# Fitting an antibody Fv to an Actinomycetota toxin

The target was a toxin from Actinomycetota, or possibly one domain of it: MEIRSSARKHGVSDADMRHAVEYAVHEGEIDDDAPWRVLYLGPDTAGNLLEVITVEDDDGDEVVIHAMKMRPKYFPLLARGR

The starting binder was an antibody Fv: VH: QVQLQESGPGLVKPSETLSLTCTVSGFLATNHRLHWVRQAPGKGLEWLGVIDKREKTDYNTPFTSRLTISVDTSKNQFSLKLSSVTAADTAVYYCARNKLRTIFHWGQGTLVTVSS VL: EIVLTQSPDFQSVTPKEKVTITCRASQSVSNKLHWYQQKPDQSPKLLIKHISKSLSGIPSRFSGSGSGTDFTLTINSLEAEDAATYYCQQNDETPYTFGQGTKLEIK

This is the structural model for those sequences.
């Protein structure tokens, strides 16, 4: 899993991004069509919830394009499992 | 921990409707593209169709009049119904999920025999 | 509909040898050509996506190449566990289609 420089702009470490994806409590597609981004909601290594967004590049690699502390707009996905 | 498991009758009579359920765990069925694929004994893989997160379906051409794929969000399941079956519909049926753009997660498959 | 034609249908090969399996598409599928391995009585397993991208945990002896309509799966130094049927698959347009399969037996 590759990490784009844009994903680092909110100060989340690469290790914490990888941890949040690996132990995600929510994984879901965001877009109806391409680029078919995936949203992960999961803990960093200290247990704080992150939002992490990935996309598939032209080579087929999953690339992290966004990572930050989970915003309140995503709380419903955790409360309902949706 | 993503898992898919097919279930349903192993035997279906000709002209009846084949009905299968895929129970998923480790993800919500409504959040992903979900496929049915089948394989007749000794033959190759045949893609049957897909359902997306908006419940939009797309079916392989020979099946457009007989196939229904649907999702049950309350049970975290999706299903296949194939009407008017014949012996040619005898196959192992797989449910499957995308990882990114490609089918990556597969159920173990279930054999359905169409016989009198 | 996009037809994928594999060659050969069947091959019996000695361990340690190199195997080449071809897949030809009836029209361009861009880079949306993928390879699956299916061992007897098992579900298919994705080996390579987008022509040449190997999945995590796939042995390095598996590689893919090609472009447009002509694609190749190469298995260097075959091992006994590679006895399986191999399928190419396209998802450039619906209906998604598989090749007819190539069955490998290891002597």
């Amino acid at each position: 899993m590759e990490i784009r420089s844009s994903a680092r702009k909110h100060g989340v470490s690469d290790a914490d991004m990888r941890h949040a994806v690996e132990y995600a409590v929510h994984e879901g597609e965001i877009d109806d069509d391409a680029p078919w981004r995936v949203l992960y909601l999961g803990p960093d290594t200290a247990g704080n919830l992150l939002e992490v967004i990935t996309v598939e590049d032209d080579d087929g690699d999953e690339v992290v394009i966004h990572a930050m502390k989970m915003r309140p707009k995503y709380f419903p996905l955790l409360a309902r499992g949706r | 921990q993503v898992q898919l498991q097919e279930s349903g009758p192993g035997l279906v009579k000709p002209s009846e409707t084949l009905s299968l359920t895929c129970t998923v765990s480790g993800f919500l069925a409504t959040n992903h593209r979900l496929h049915w694929v089948r394989q007749a004994p000794g033959k190759g893989l045949e893609w049957l169709g897909v359902i997306d997160k908006r419940e939009k379906t797309d079916y392989n051409t020979p099946f457009t009049s007989r196939l229904t794929i649907s999702v049950d969000t309350s049970k975290n399941q999706f299903s296949l119904k194939l009407s008017s079956v014949t012996a040619a519909d005898t196959a192992v049926y797989y449910c499957a999920r995308n990882k990114l753009r490609t089918i990556f997660h597969w159920g173990q498959g279930t054999l359905v025999t169409v016989s009198s | 509909e996009i037809v994928l034609t594999q060659s050969p249908d069947f091959q019996s090969v000695t361990p340690k040898e190199k195997v080449t399996i071809t897949c030809r598409a009836s029209q361009s599928v861009s880079n949306k050509l993928h390879w699956y391995q299916q061992k007897p009585d098992q579900s298919p397993k994705l080996l390579i996506k987008h022509i040449s991208k190997s999945l995590s945990g796939i042995p390095s002896r598996f590689s893919g190449s090609g472009s447009g309509t002509d694609f190749t799966l190469t298995i260097n130094s075959l091992e006994a566990e590679d006895a399986a049927t191999y399928y190419c698959q396209q998802n450039d347009e619906t209906p998604y289609t598989f090749g007819q399969g190539t069955k490998l037996e290891i002597k």

The site was strongly acidic. One stretch of target strand and loop carried Glu27, Glu29 and Asp32, followed by Pro35 and Trp36, and a second ran from Glu56 through Gly60 to Asp61 and Glu62. Residues are numbered sequentially along each chain, and CDR denotes an antibody's complementarity-determining loops.

Every structure and binding outcome here was a computed prediction, not a measurement. Each trial was made from, and compared with, the working design, meaning the best one up to that point.

## Side chains facing the acidic stretches

Trial 1 made light-chain p.Lys53Met in CDR-L2, where the lysine had rested against target Asp61 in a salt bridge. Predicted binding deteriorated, and the variant could not be placed reliably on the target. Methionine has a similar length but no charge, so the missing ion pair was the likely cause.

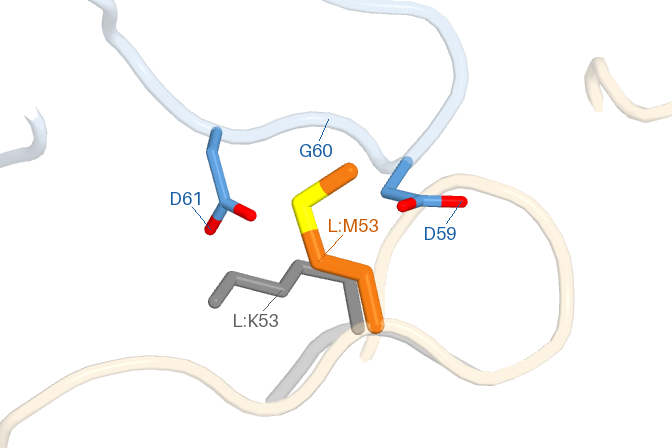
Light-chain p.Lys53Met is overlaid on the earlier pose near target Asp59, Gly60 and Asp61, with the old side chain gray, the new one orange and target residues blue. Throughout, dashed lines are the polar contacts of just the one model drawn; the description keeps to bonds found in a majority of the models.

Trial 2 combined heavy-chain p.Arg97Leu + p.Arg101Gly in CDR-H3. Arg97 had formed a salt bridge with target Glu27, while Arg101 had paired with target Glu56 and lain against target Trp36. The variant was predicted to lose affinity, and its bound position was uncertain. Removing two positive charges from an acidic interface probably hurt, although this trial could not divide the cost between them.

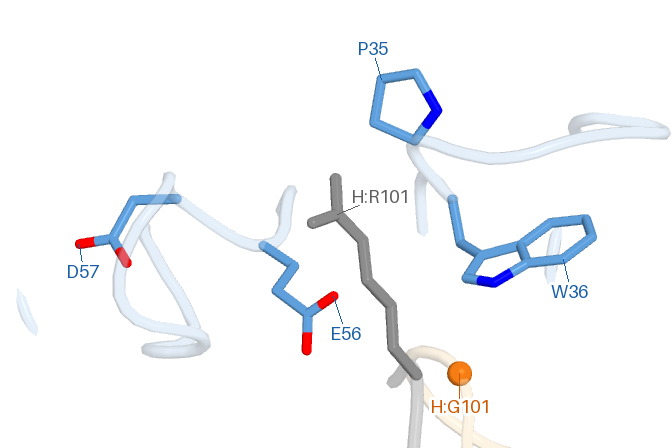
Heavy-chain p.Arg101Gly is shown near target Pro35, Trp36, Glu56 and Asp57.

Trial 3 introduced heavy-chain p.His32Tyr in CDR-H1. The histidine had touched target Glu27 and hydrogen-bonded to its backbone. Modelled in complex, the variant seemed about as good a binder as before, and histidine stayed. Tyrosine preserved the hydrogen bond and also reached target Gly28 and Glu29, while heavy-chain Lys53 lost its packing against target Asp32. One polar aromatic ring apparently stood in for another.

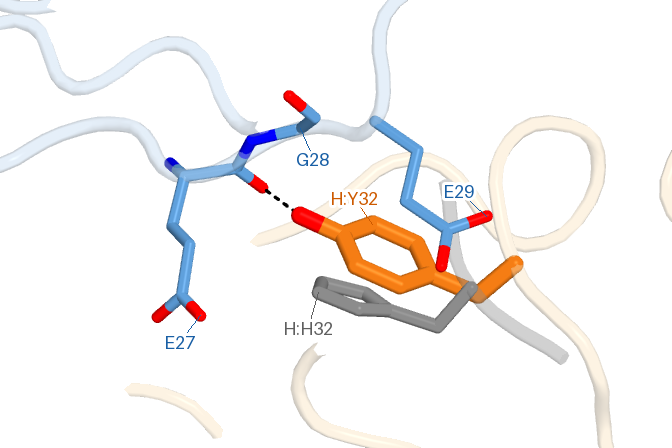
Heavy-chain p.His32Tyr is shown beside target Glu27, Gly28 and Glu29.

Trial 4 made heavy-chain p.Arg101Gly alone, removing the side chain that had met target Trp36 and Glu56. This rendered the binder less sticky in the prediction, with no dependable bound structure. The substitution was therefore harmful even with heavy-chain Arg97 intact, probably because glycine offered neither charge nor packing surface and could loosen the loop.

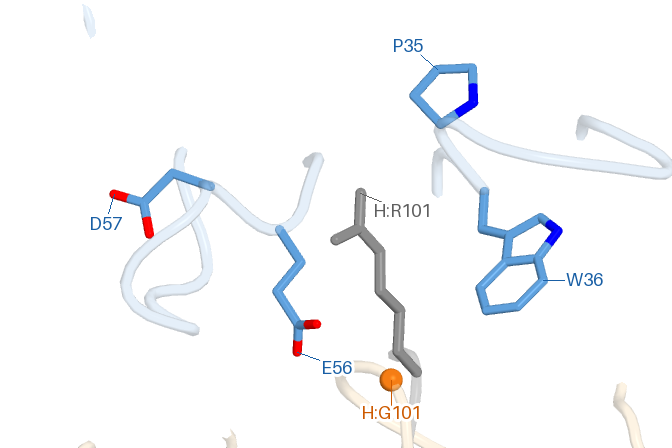
Heavy-chain p.Arg101Gly is overlaid on the earlier pose near target Trp36 and Glu56.

## CDR-H1 and CDR-H3

Trial 5 made heavy-chain p.Asn31Ser. The asparagine had leaned on target Gly28 and shared a backbone-to-backbone hydrogen bond with target Glu29. With serine swapped in, the Fv ended up a stronger predicted binder and became the working design.

Serine kept the backbone bond but gave up the Gly28 contact. Elsewhere in the heavy chain, the Arg33 backbone bonded to target Glu29, Lys53 met target Ile30, and Arg101 bonded to the backbone of target Glu56. The smaller side chain may have let the neighbouring loops settle closer.

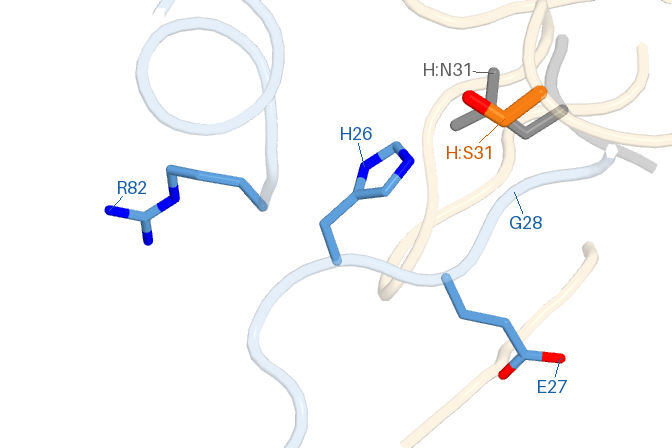
Heavy-chain p.Asn31Ser is shown with target His26, Glu27, Gly28 and Arg82.

Trial 6 combined heavy-chain p.Arg97Pro + p.Arg101Lys. Arg97 had paired with target Glu27, and Arg101 had engaged target Trp36 and both the side chain and backbone of target Glu56. Computed binding deteriorated sharply, and no trustworthy pose emerged. Proline might have distorted the base of the loop, and lysine lacks arginine's flat, multiply hydrogen-bonding tip, but neither effect was isolated.

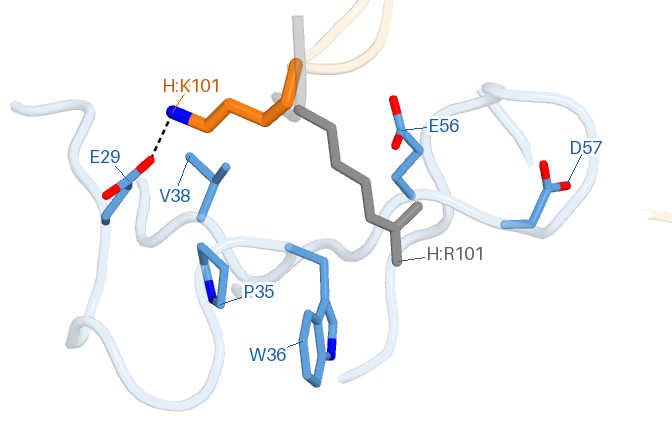
Heavy-chain p.Arg101Lys is shown among target Glu29, Trp36, Val38 and Glu56.

Trial 7 introduced heavy-chain p.Asn98Leu in CDR-H3, where the asparagine had only grazed target Glu29. The variant was expected to lose a great deal of affinity.

Leucine made the same marginal contact, but the surroundings shifted. Heavy-chain Lys99 gained bonds to target Glu27 and Tyr40, and heavy-chain His32 reached target Gly28. Meanwhile, both hydrogen bonds gained in trial 5 vanished, as did the salt bridge from light-chain Lys49 to target Glu56. The asparagine may thus have supported a loop shape on which other contacts depended.

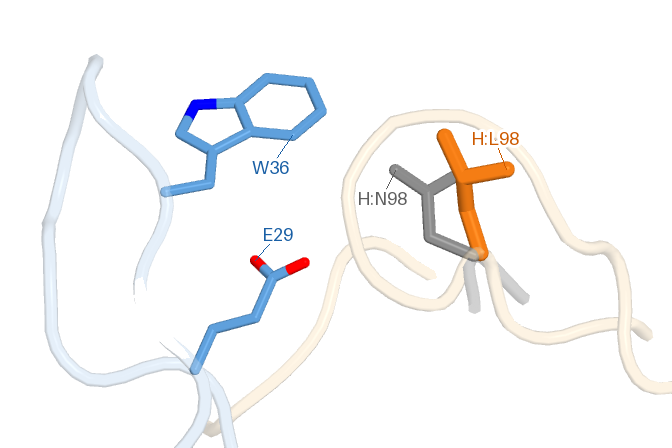
Heavy-chain p.Asn98Leu is shown near target Glu29 and Trp36.

Trial 8 made heavy-chain p.His32Lys, replacing a ring that by then lay against target Glu27 and Glu29. The modelled variant seemed a far weaker binder and could not be positioned with confidence. Since tyrosine had been tolerated, this position apparently valued a ring over a flexible positive charge, even between two glutamates.

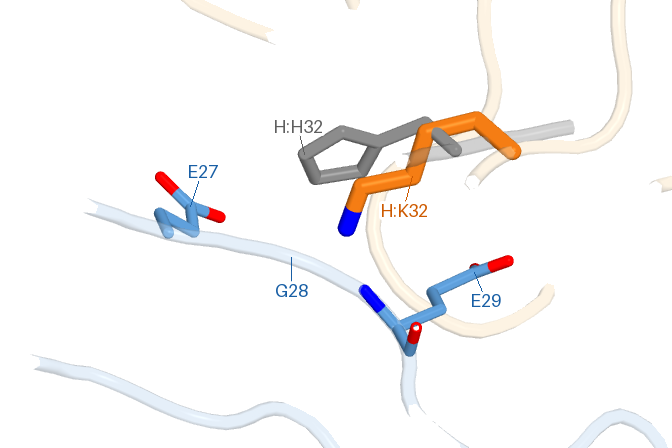
Heavy-chain p.His32Lys is shown beside target Glu27, Gly28 and Glu29.

## CDR-H2 and the light-chain edge

Trial 9 combined heavy-chain p.Lys53Ile + p.Arg54Ser in CDR-H2. Lys53 had contacted target Glu29 and Ile30, bonding to the latter's backbone, whereas Arg54 by then only brushed target Asp32. The pair made the binder stickier in the model and was carried forward.

Isoleucine retained the packing without the hydrogen bond, serine bonded to target Asp32, and heavy-chain His32 gained contact with target Gly28. A compact nonpolar group beside a short hydrogen-bond donor plausibly fitted better than two long cations, though neither substitution could be credited alone.

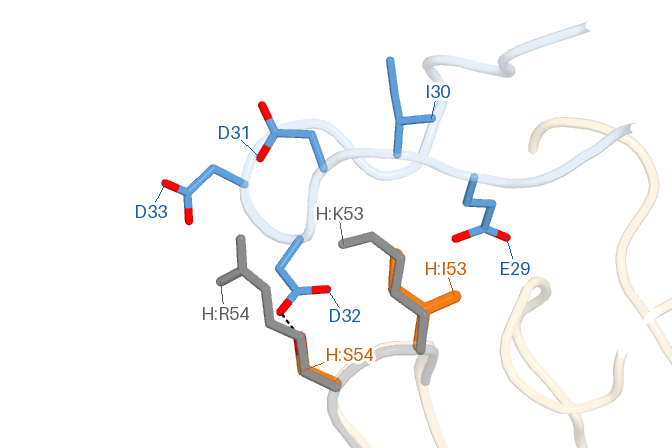
Heavy-chain p.Lys53Ile + p.Arg54Ser is shown along target Glu29 to Asp33.

Trial 10 made light-chain p.Lys32Tyr in CDR-L1, where the lysine had made no persistent contact with the target. With tyrosine in place, the Fv ended up a weaker predicted binder. Tyrosine found no lasting partner either, although light-chain Lys53 now touched target Asp59. The contacts did not explain the decline; reduced long-range attraction to the acidic surface was one possibility.

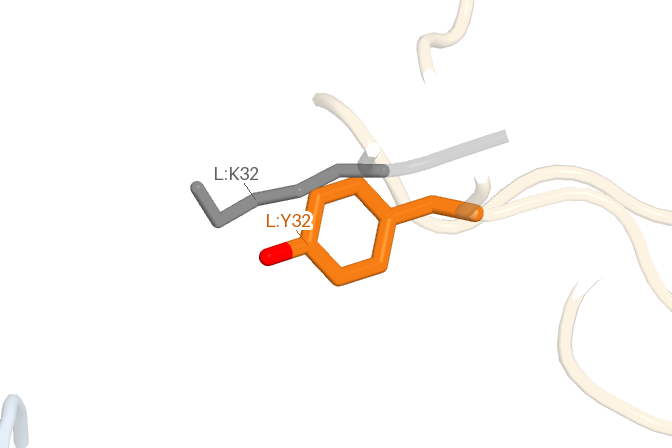
Light-chain p.Lys32Tyr is shown with no target residue near enough to draw.

Trial 11 introduced heavy-chain p.Asp52Thr in CDR-H2, where the aspartate had lain just within reach of target Asp32. Predicted binding improved greatly, and the variant became the working design. Threonine hydrogen-bonded to target Asp32, as now did the backbones of heavy-chain Ile53 and Ser54. Exchanging a carboxylate for a hydroxyl probably removed repulsion between like charges and let the loop cradle the target's aspartate.

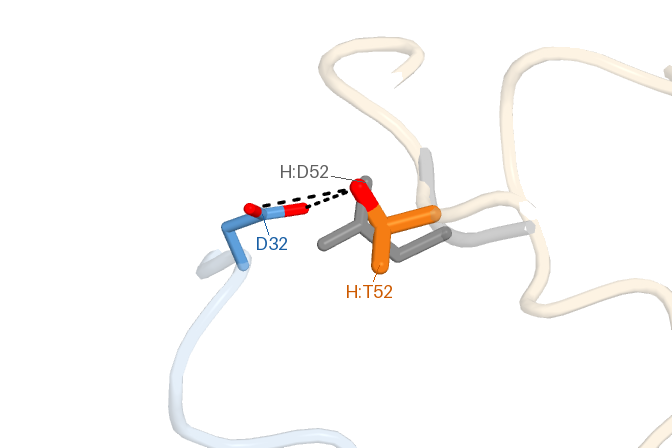
Heavy-chain p.Asp52Thr is shown opposite target Asp32.

Trial 12 made heavy-chain p.Ile53Ser. The isoleucine had covered target Glu29, Ile30 and Asp31 while its backbone bonded to target Asp32. The variant was predicted to lose much of its affinity. Serine managed only a glancing contact with target Asp32, and heavy-chain His32 parted from target Gly28. Side-chain bulk, which both lysine and isoleucine had supplied, seemed necessary to seat this loop.

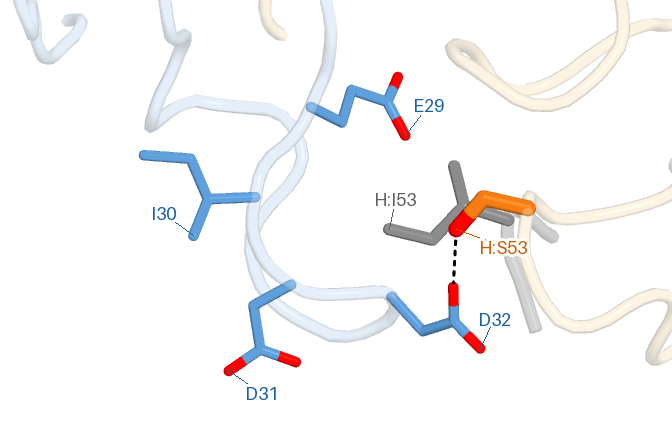
Heavy-chain p.Ile53Ser is shown along target Glu29 to Asp32.

## Around target Glu29 and Glu56

Trial 13 introduced heavy-chain p.Arg33Leu in CDR-H1. The arginine had formed a salt bridge with target Glu29, bonded to the backbone of target Asp32 and rested on target Pro35. Its own backbone had also bonded to Glu29. In the modelled complex, the variant seemed a weaker binder. Of those contacts, leucine kept only the last, while adding one with target Trp36. The new packing apparently could not repay the lost polar interactions.

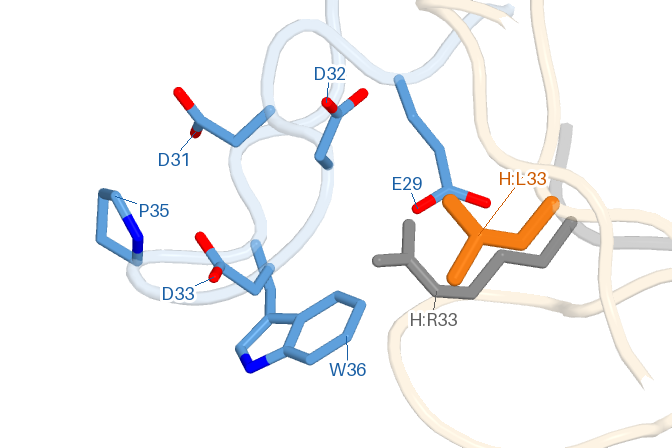
Heavy-chain p.Arg33Leu is shown with target Glu29, Asp32, Pro35 and Trp36.

Trial 14 made heavy-chain p.Arg33Asp, replacing the same partner of target Glu29, Asp32 and Pro35. This left the binder far less sticky by computation. Aspartate held no stable contact, the backbones of heavy-chain Ile53 and Ser54 released target Asp32, and heavy-chain Leu100 left target Glu62. The order of positive, then neutral, then negative suggested that charge mattered strongly here.

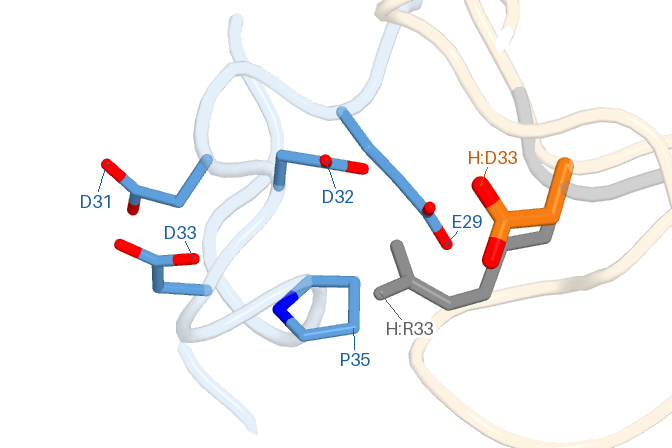
Heavy-chain p.Arg33Asp is shown with target Glu29, Asp32 and Pro35.

Trial 15 made light-chain p.Lys49Leu in the framework beside CDR-L2. The lysine had formed a salt bridge with target Glu56 and had lain against target Gly60, bonding to its backbone. With leucine swapped in, the Fv ended up a much weaker predicted binder. Leucine scarcely reached either residue, and light-chain Lys53 also lost contact with target Gly60. Both the length and the charged tip of lysine were probably needed.

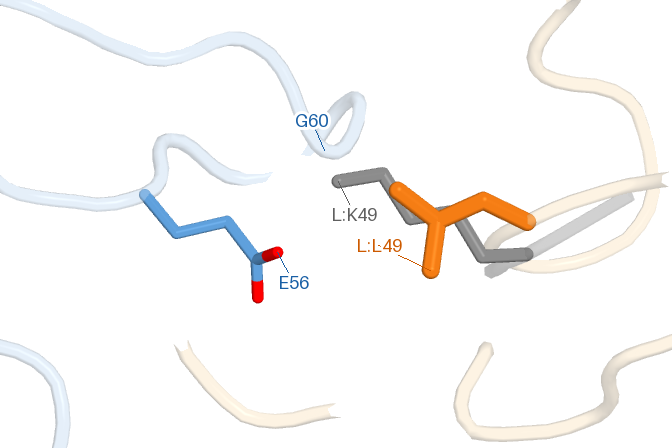
Light-chain p.Lys49Leu is shown near target Glu56 and Gly60.

## The interface as a whole

The best design carried heavy-chain p.Asn31Ser + p.Asp52Thr + p.Lys53Ile + p.Arg54Ser with an unchanged light chain. Its interface was modelled confidently, and it was predicted to bind far better than the starting Fv.

Its sequence was: VH: QVQLQESGPGLVKPSETLSLTCTVSGFLATSHRLHWVRQAPGKGLEWLGVITISEKTDYNTPFTSRLTISVDTSKNQFSLKLSSVTAADTAVYYCARNKLRTIFHWGQGTLVTVSS VL: EIVLTQSPDFQSVTPKEKVTITCRASQSVSNKLHWYQQKPDQSPKLLIKHISKSLSGIPSRFSGSGSGTDFTLTINSLEAEDAATYYCQQNDETPYTFGQGTKLEIK

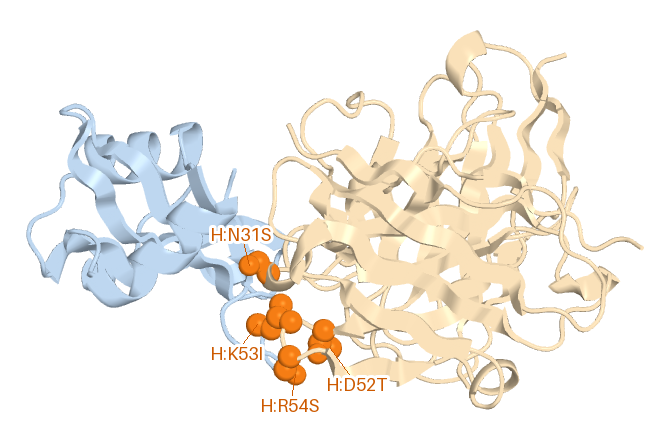
The final complex is shown with the target pale blue, the binder pale orange and the side chains that differ from the start as orange spheres.

The predictions favored positive side chains with specific acidic partners on the target: heavy-chain Arg33 for Glu29, heavy-chain Arg101 and light-chain Lys49 for Glu56, and light-chain Lys53 for Asp61. Heavy-chain Arg97 paired with target Glu27 but was never changed alone. Around target Asp32, they favored short hydroxyl-bearing residues at heavy-chain positions 52 and 54, the latter tested only in a pair, with a bulky isoleucine between them. They also favored a small residue at heavy-chain 31, a polar aromatic ring at heavy-chain 32, and keeping heavy-chain Asn98 and light-chain Lys32 despite little or no direct contact.

They disfavored acidic residues at heavy-chain 33 and 52, uncharged replacements for the salt bridges to target Glu29, Glu56 and Asp61, and lysine in place of the ring. On this acidic target, positive charge appeared most useful where the side chain also fitted the local shape.